# Mutating a minibinder against an ester cyclase

The starting design is a 94-residue minibinder that lays two helices across a mostly β-strand surface of its target, an ester cyclase from a Verrucomicrobiota bacterium. All structures and binding effects described here are computed predictions, not experimental findings.

Target: MDPLEVVRRFFQEVWNGRRLELLDELVDPNCVTHQLRSVRGSVESLPRGPAALREHIAGWLKAFPDISVTTDLQTALGPNVVSWVTMRGTHRGVWQGVLPTNRETTIRTVAQHRVENGRIVEDWVMVETLGLFQQLRLVPPTPELLAAGR

Starting design: GVSVRRISPDEIEFRYYDESGKLVIEIKLRFEGDEVEFRFKLFQTGESISFKGKISSPEVLVKIALPAFRFVHQHPEAFDLFMAVLRVIVERHQ

This is the structural model for those sequences.
Amino acid sequence: MDPLEVVRRFFQEVWNGRRLELLDELVDPNCVTHQLRSVRGSVESLPRGPAALREHIAGWLKAFPDISVTTDLQTALGPNVVSWVTMRGTHRGVWQGVLPTNRETTIRTVAQHRVENGRIVEDWVMVETLGLFQQLRLVPPTPELLAAGR
Amino acid sequence: GVSVRRISPDEIEFRYYDESGKLVIEIKLRFEGDEVEFRFKLFQTGESISFKGKISSPEVLVKIALPAFRFVHQHPEAFDLFMAVLRVIVERHQ
């Protein structure tokens, strides 16, 4: 399966279609993710195969049950797929210790997924987490950041 | 802080200043039809990088995005700068 189709299915079938069982097909057991967040100094690189990724996505779905992903631009060069995505949802569940605010959110994400043998083996994700916290009214416009739930 | 300045209809300047107000990074995008020129300058080391390519080509988007992810991984303070640059590239690609 070509890299572009793998990543298309990841966003459209898993995220939008709620078909988390497909992660075993689309994601390598030894997948590594590099999470780059707009919250100051927040960078995390960790192993995240299908089971861990399923839990990660399930957490988002619990907090934002109506979340939808729009792929604004998606292109591939060899094994690498770069995606610009807009995630929209309403904050209806606990998320990272934050009680539901019922606010509508828009989250922009730029991702690079490396695909080998029809499976995602590595990704790099830049998520606008500061913008999300500001939309949830958890962080003032000033640059002084506090943990969620101030 | 990040500033974004449209120098002309075809040229955009992105600058990152540290907390003391010192200019640290400057990126310029210049568009000519389907072509984009990317220029990066890191003031503390004197490092500069530039290249040209077609905005419609996956090569240009990947050439900017891949190093950006790795740079931000090493320098998280540059997150907003590179997000702004990539947003402009994506908007012009469409």

The binder's first helix runs from target L73, T75 and L77 past W124 and M126 to L36. Its second returns past target E128 and W84. Each mutant is compared with the parent, the best design so far.

## A65V

Q: True or false: A65V weakens predicted binding to the target.

A: False; predicted binding barely shifts. In the first helix, alanine touches target V82, and valine also reaches W84. The extra bulk seems tolerated but unrewarded, and the parent stays.

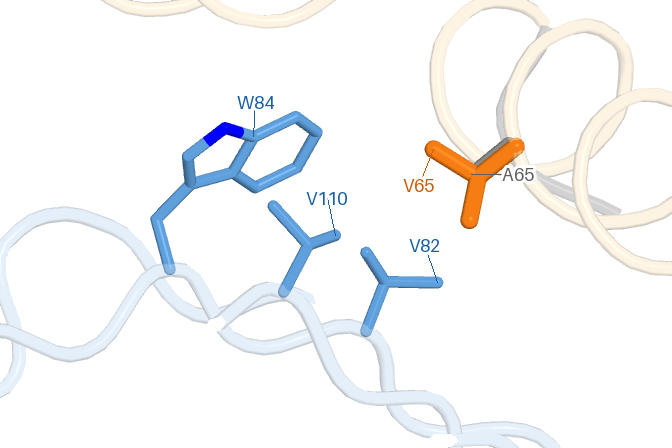
A65V near target V82, W84 and V110, with the old side chain gray, the new one orange and target residues blue. The close-ups each come from a single predicted structure, whose polar contacts are dashed; the text goes by what most predictions agree on, which may be fewer bonds.

## F69L/H93N

Q: Describe the predicted binding consequence of F69L/H93N.

A: Improvement, and a large one. In the first helix, leucine keeps phenylalanine's contacts with target Q112, W124 and M126 but gives up V110 and A111. In the second, asparagine meets target L73 as histidine did. Binder L61, A65 and I89 all gain contact with target W84, so smaller side chains may let the helices settle more snugly. Neither mutation can take sole credit. This mutant becomes the parent.

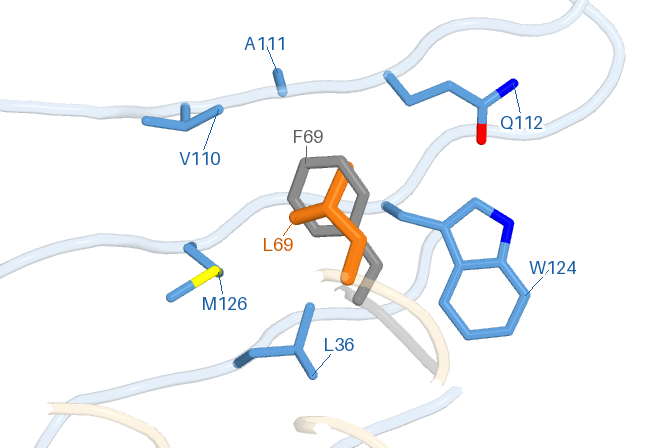
F69L among target V110, A111, Q112, W124 and M126.

## V90K

Q: Tell me whether V90K gains or loses predicted affinity.

A: It loses a great deal. Lysine keeps valine's second-helix contacts with target D72, L73 and W84 and adds a salt bridge to D72, but binder A65 and I89 lose W84. A long, charged side chain probably disturbs this hydrophobic patch more than the salt bridge repays.

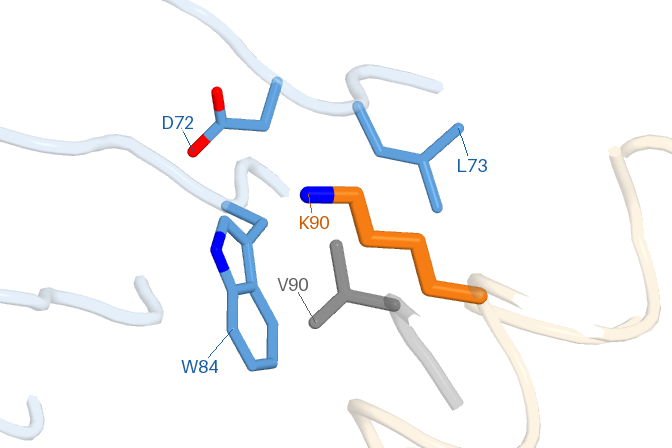
V90K beside target D72, L73 and W84.

## L69N

Q: True or false: L69N makes the design a weaker binder in the model.

A: True, much weaker. The binder adopts another pose, where asparagine only grazes target S38, R108, M126 and E128. A polar amide is likely a poor substitute for leucine against target W124 and M126.

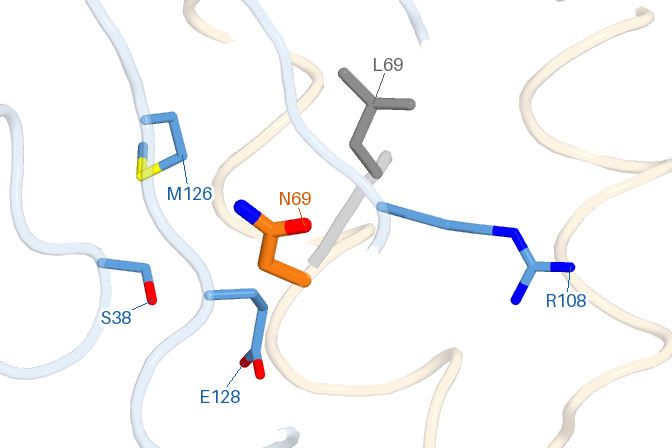
L69N near target S38, R108, M126 and E128, with the old binder laid onto the new pose.

## Q94D

Q: What does Q94D do to predicted binding?

A: Decline, and a steep one. The binder's terminal glutamine brushes target D72, whereas aspartate makes no lasting contact, and binder M83 loses target E128. Repulsion between the two aspartates is a plausible cause.

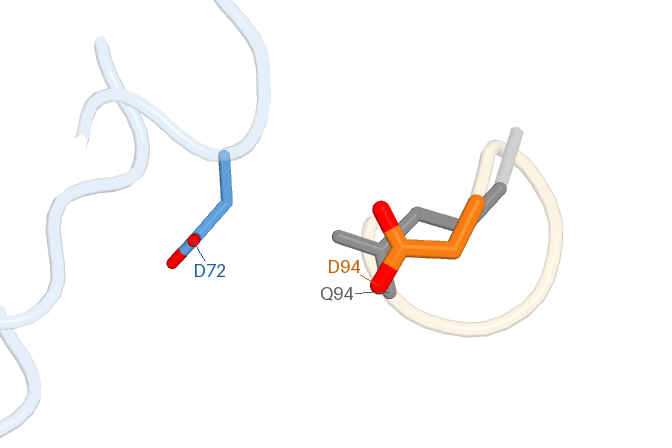
Q94D near target D72.

## N93S

Q: Is N93S expected to gain or lose affinity?

A: It is expected to lose heavily. Asparagine rests against target L73, but with serine the model cannot place the binder reliably. Serine may be too short to cover L73 as asparagine and histidine do, though one contact hardly explains so large a drop.

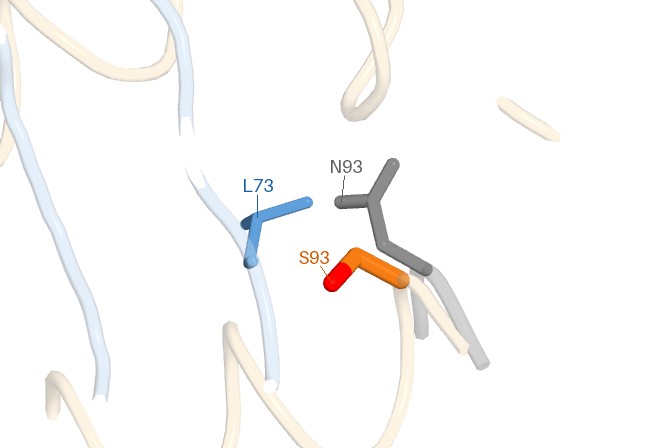
N93S beside target L73.

## R70F

Q: True or false: R70F weakens computed binding.

A: True, and the predicted loss is large. From the first helix, arginine hydrogen-bonds to target Q112 and lies against W124. Phenylalanine cannot make that bond and ends up against target T142 in a changed pose. Arginine's polar tip may help hold the binder in register.

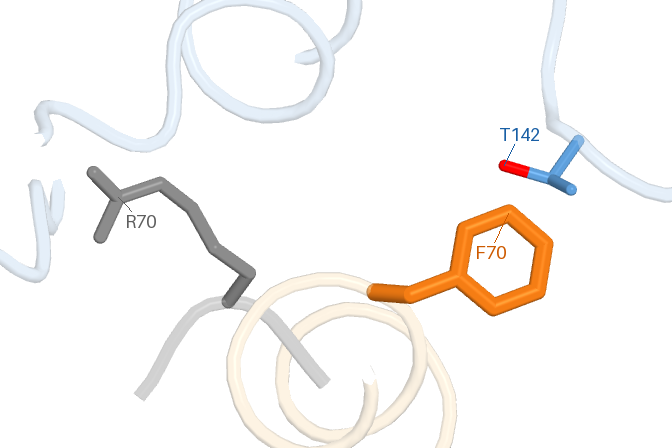
R70F near target T142, with the old binder laid onto the new pose.

## P58I/F82L

Q: Sum up the modelled effect of P58I/F82L on binding.

A: Decline, a severe one. In the parent, first-helix P58 skims target T75, A76 and L77, and second-helix F82 skims M126. The mutant has no dependable placement. Such light contacts do not explain the loss, and either mutation could be responsible.

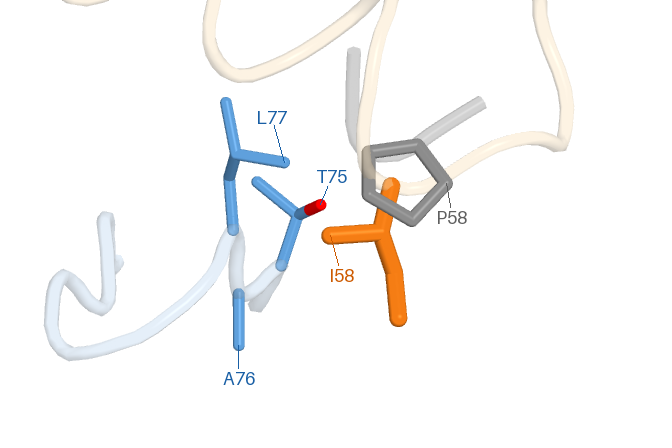
P58I near target T75, A76 and L77.

## L69Y

Q: Tell me whether L69Y gains or loses affinity in the model.

A: It loses much of its predicted affinity. Leucine sits against target Q112, W124 and M126, while tyrosine leaves the binding mode uncertain. The starting design accommodates phenylalanine here, so the ring alone may not be the problem. The hydroxyl likely adds unwelcome length and polarity.

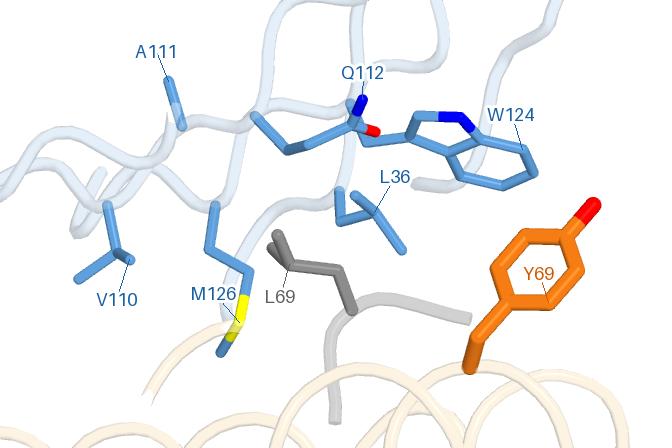
L69Y among target Q112, W124 and M126, with the mutant laid onto the parent's pose.

## V62I/V90I

Q: True or false: V62I/V90I lowers predicted affinity.

A: True, by a wide margin. In the first helix, I62 adds target T75 and V82 to valine's contact with L77. In the second, I90 keeps target L73 and W84 but drops D72. Binder L61 and I89 lose W84, and L86 loses its backbone hydrogen bond to it. Added bulk at either site may prop the helices away from that tryptophan.

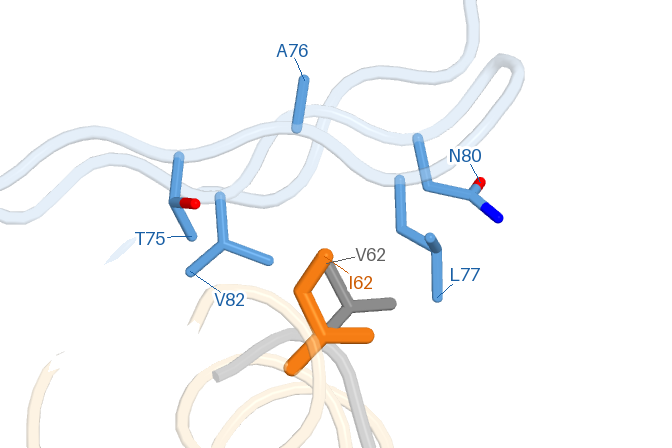
V62I near target T75, L77 and V82.

## H73Y

Q: Give a verdict on the predicted binding consequence of H73Y.

A: None. Like histidine, tyrosine at this first-helix position hydrogen-bonds to target S45 and touches W124, while trading L36 for H34 and V43. Either polar ring appears to serve, and the parent stays.

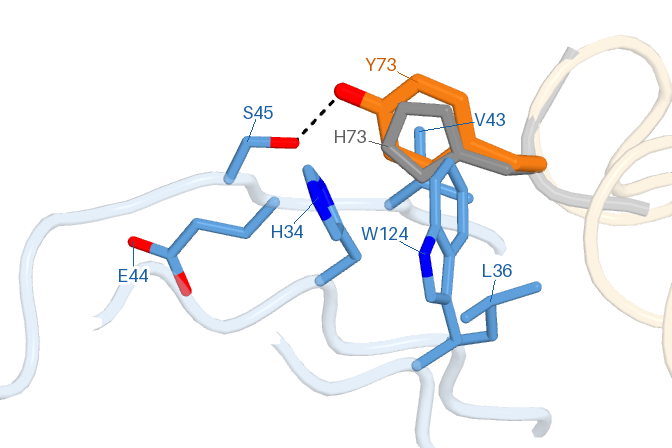
H73Y among target H34, L36, V43, S45 and W124.

## L66E

Q: Does L66E gain or lose computed affinity?

A: It loses a lot. First-helix leucine touches target N80 and Q112. Glutamate keeps only Q112, and binder I89 loses target W84. Although these neighbours are polar, partly burying a charge without a partner is probably costly.

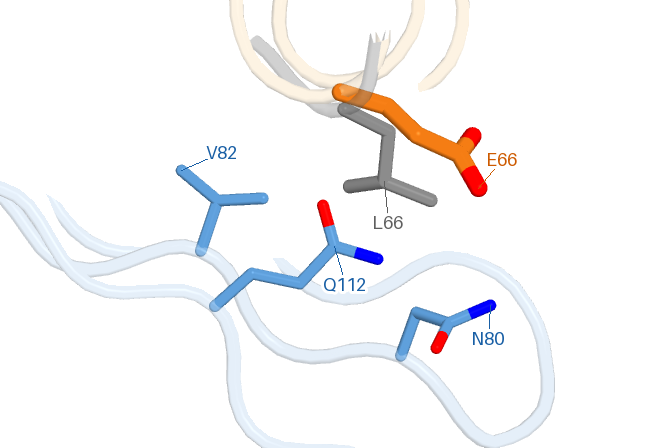
L66E near target N80, V82 and Q112.

## P58S

Q: True or false: P58S makes the design a weaker binder in the prediction.

A: False; it is predicted to be clearly stronger. Proline only skims the target, whereas serine hydrogen-bonds to target T75 and the backbone of A76. Its small hydroxyl group seems well placed to fasten the start of the first helix to this strand. This mutant becomes the parent.

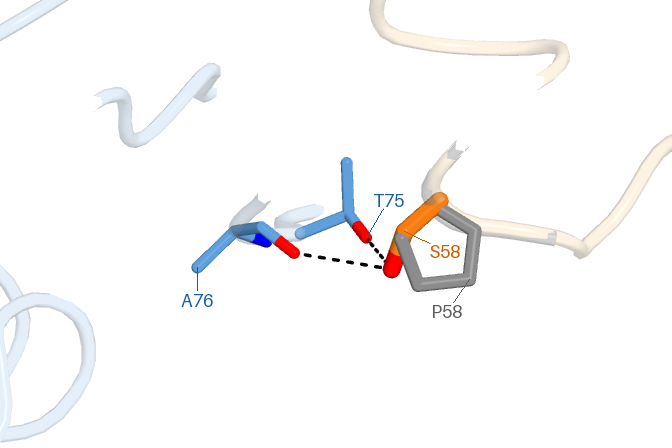
P58S beside target T75 and A76.

## Q74K/F82M

Q: Describe the expected effect of Q74K/F82M on binding.

A: None. Neither glutamine nor lysine at first-helix position 74 holds a contact, and methionine grazes target M126 as phenylalanine does. Binder Q94 gains a hydrogen bond to the backbone of target D72, without evident benefit. Both mutated sites seem peripheral, and the parent stays.

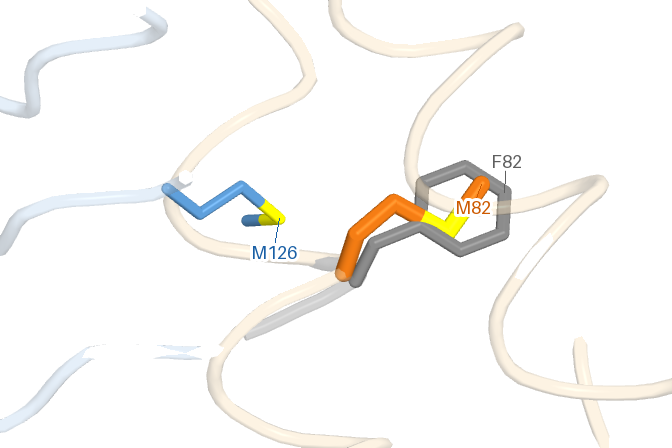
F82M near target M126.

## E59V/L69N

Q: Tell me whether E59V/L69N gains or loses predicted affinity.

A: It loses heavily, and the model finds no convincing binding mode. In the parent, first-helix E59 only brushes target L77, while L69 engages Q112, W124 and M126. L69N alone is damaging in the previous parent, making it the likelier cause. The effect of E59V cannot be separated.

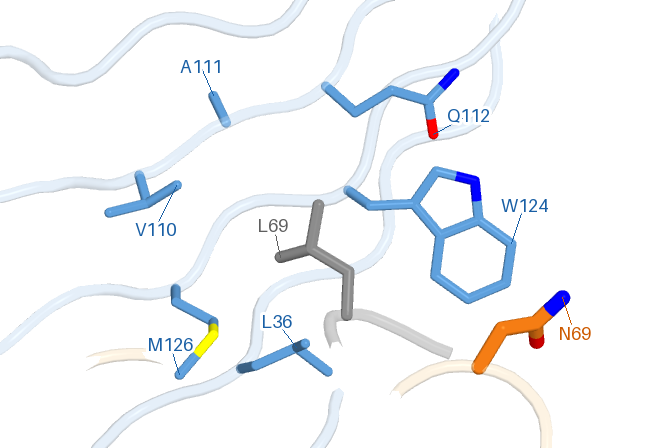
L69N among target Q112, W124 and M126, with the mutant laid onto the parent's pose.

## F79A

Q: True or false: F79A weakens modelled binding.

A: True; the predicted loss is clear, though not drastic. Early in the second helix, phenylalanine covers target L36, R37, S38 and M126. Alanine makes only faint contact with L36 and M126, and binder I89 loses target W84. A methyl group probably leaves this broad patch underfilled.

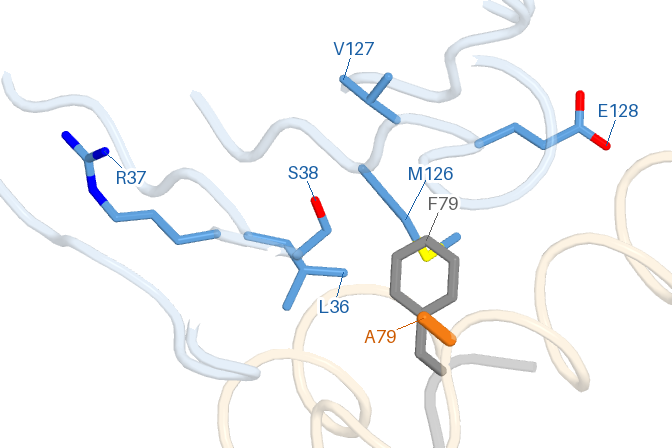
F79A near target L36, R37, S38 and M126.

## What this target asks of a binder

The best design carries P58S/F69L/H93N and is predicted to bind far better than the start, with a confidently modelled interface.

Final design: GVSVRRISPDEIEFRYYDESGKLVIEIKLRFEGDEVEFRFKLFQTGESISFKGKISSSEVLVKIALPALRFVHQHPEAFDLFMAVLRVIVERNQ

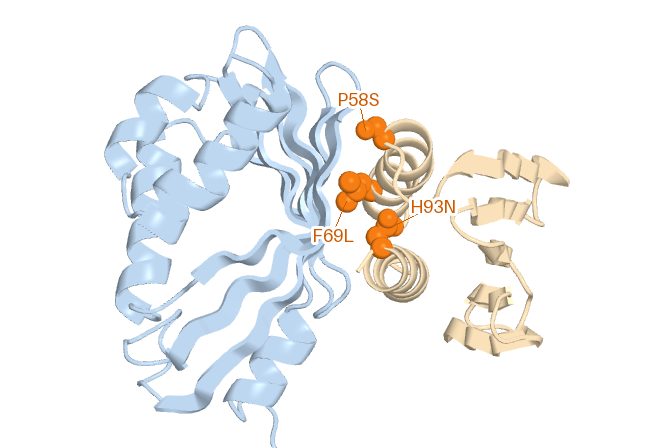
The final complex, with the target pale blue, the binder pale orange and side chains that differ from the start as orange spheres.

The predictions favor a hydrophobic core of closely fitted side chains. On the binder, that means leucine at 69 against target W124 and M126, leucine at 66, and a large group such as F79 over target L36. Binder L61, L86, I89 and V90 gather around target W84, and several mutants with weaker predicted binding lose contacts there.

Around this core, the predictions favor specific polar partners: binder S58 for target T75 and A76, R70 for target Q112, and histidine or tyrosine at 73 for target S45. Binder N93 covers target L73, and R87 forms a salt bridge with target E128, although no mutant tests it.

The changes to avoid, by these predictions, are polar side chains at binder position 69, glutamate at 66, lysine at 90, phenylalanine at 70, aspartate at 94, shrinking 79 to alanine or 93 to serine, and enlarging 62 and 90 together. An added contact, even a salt bridge, appears worthwhile only if the surrounding fit survives.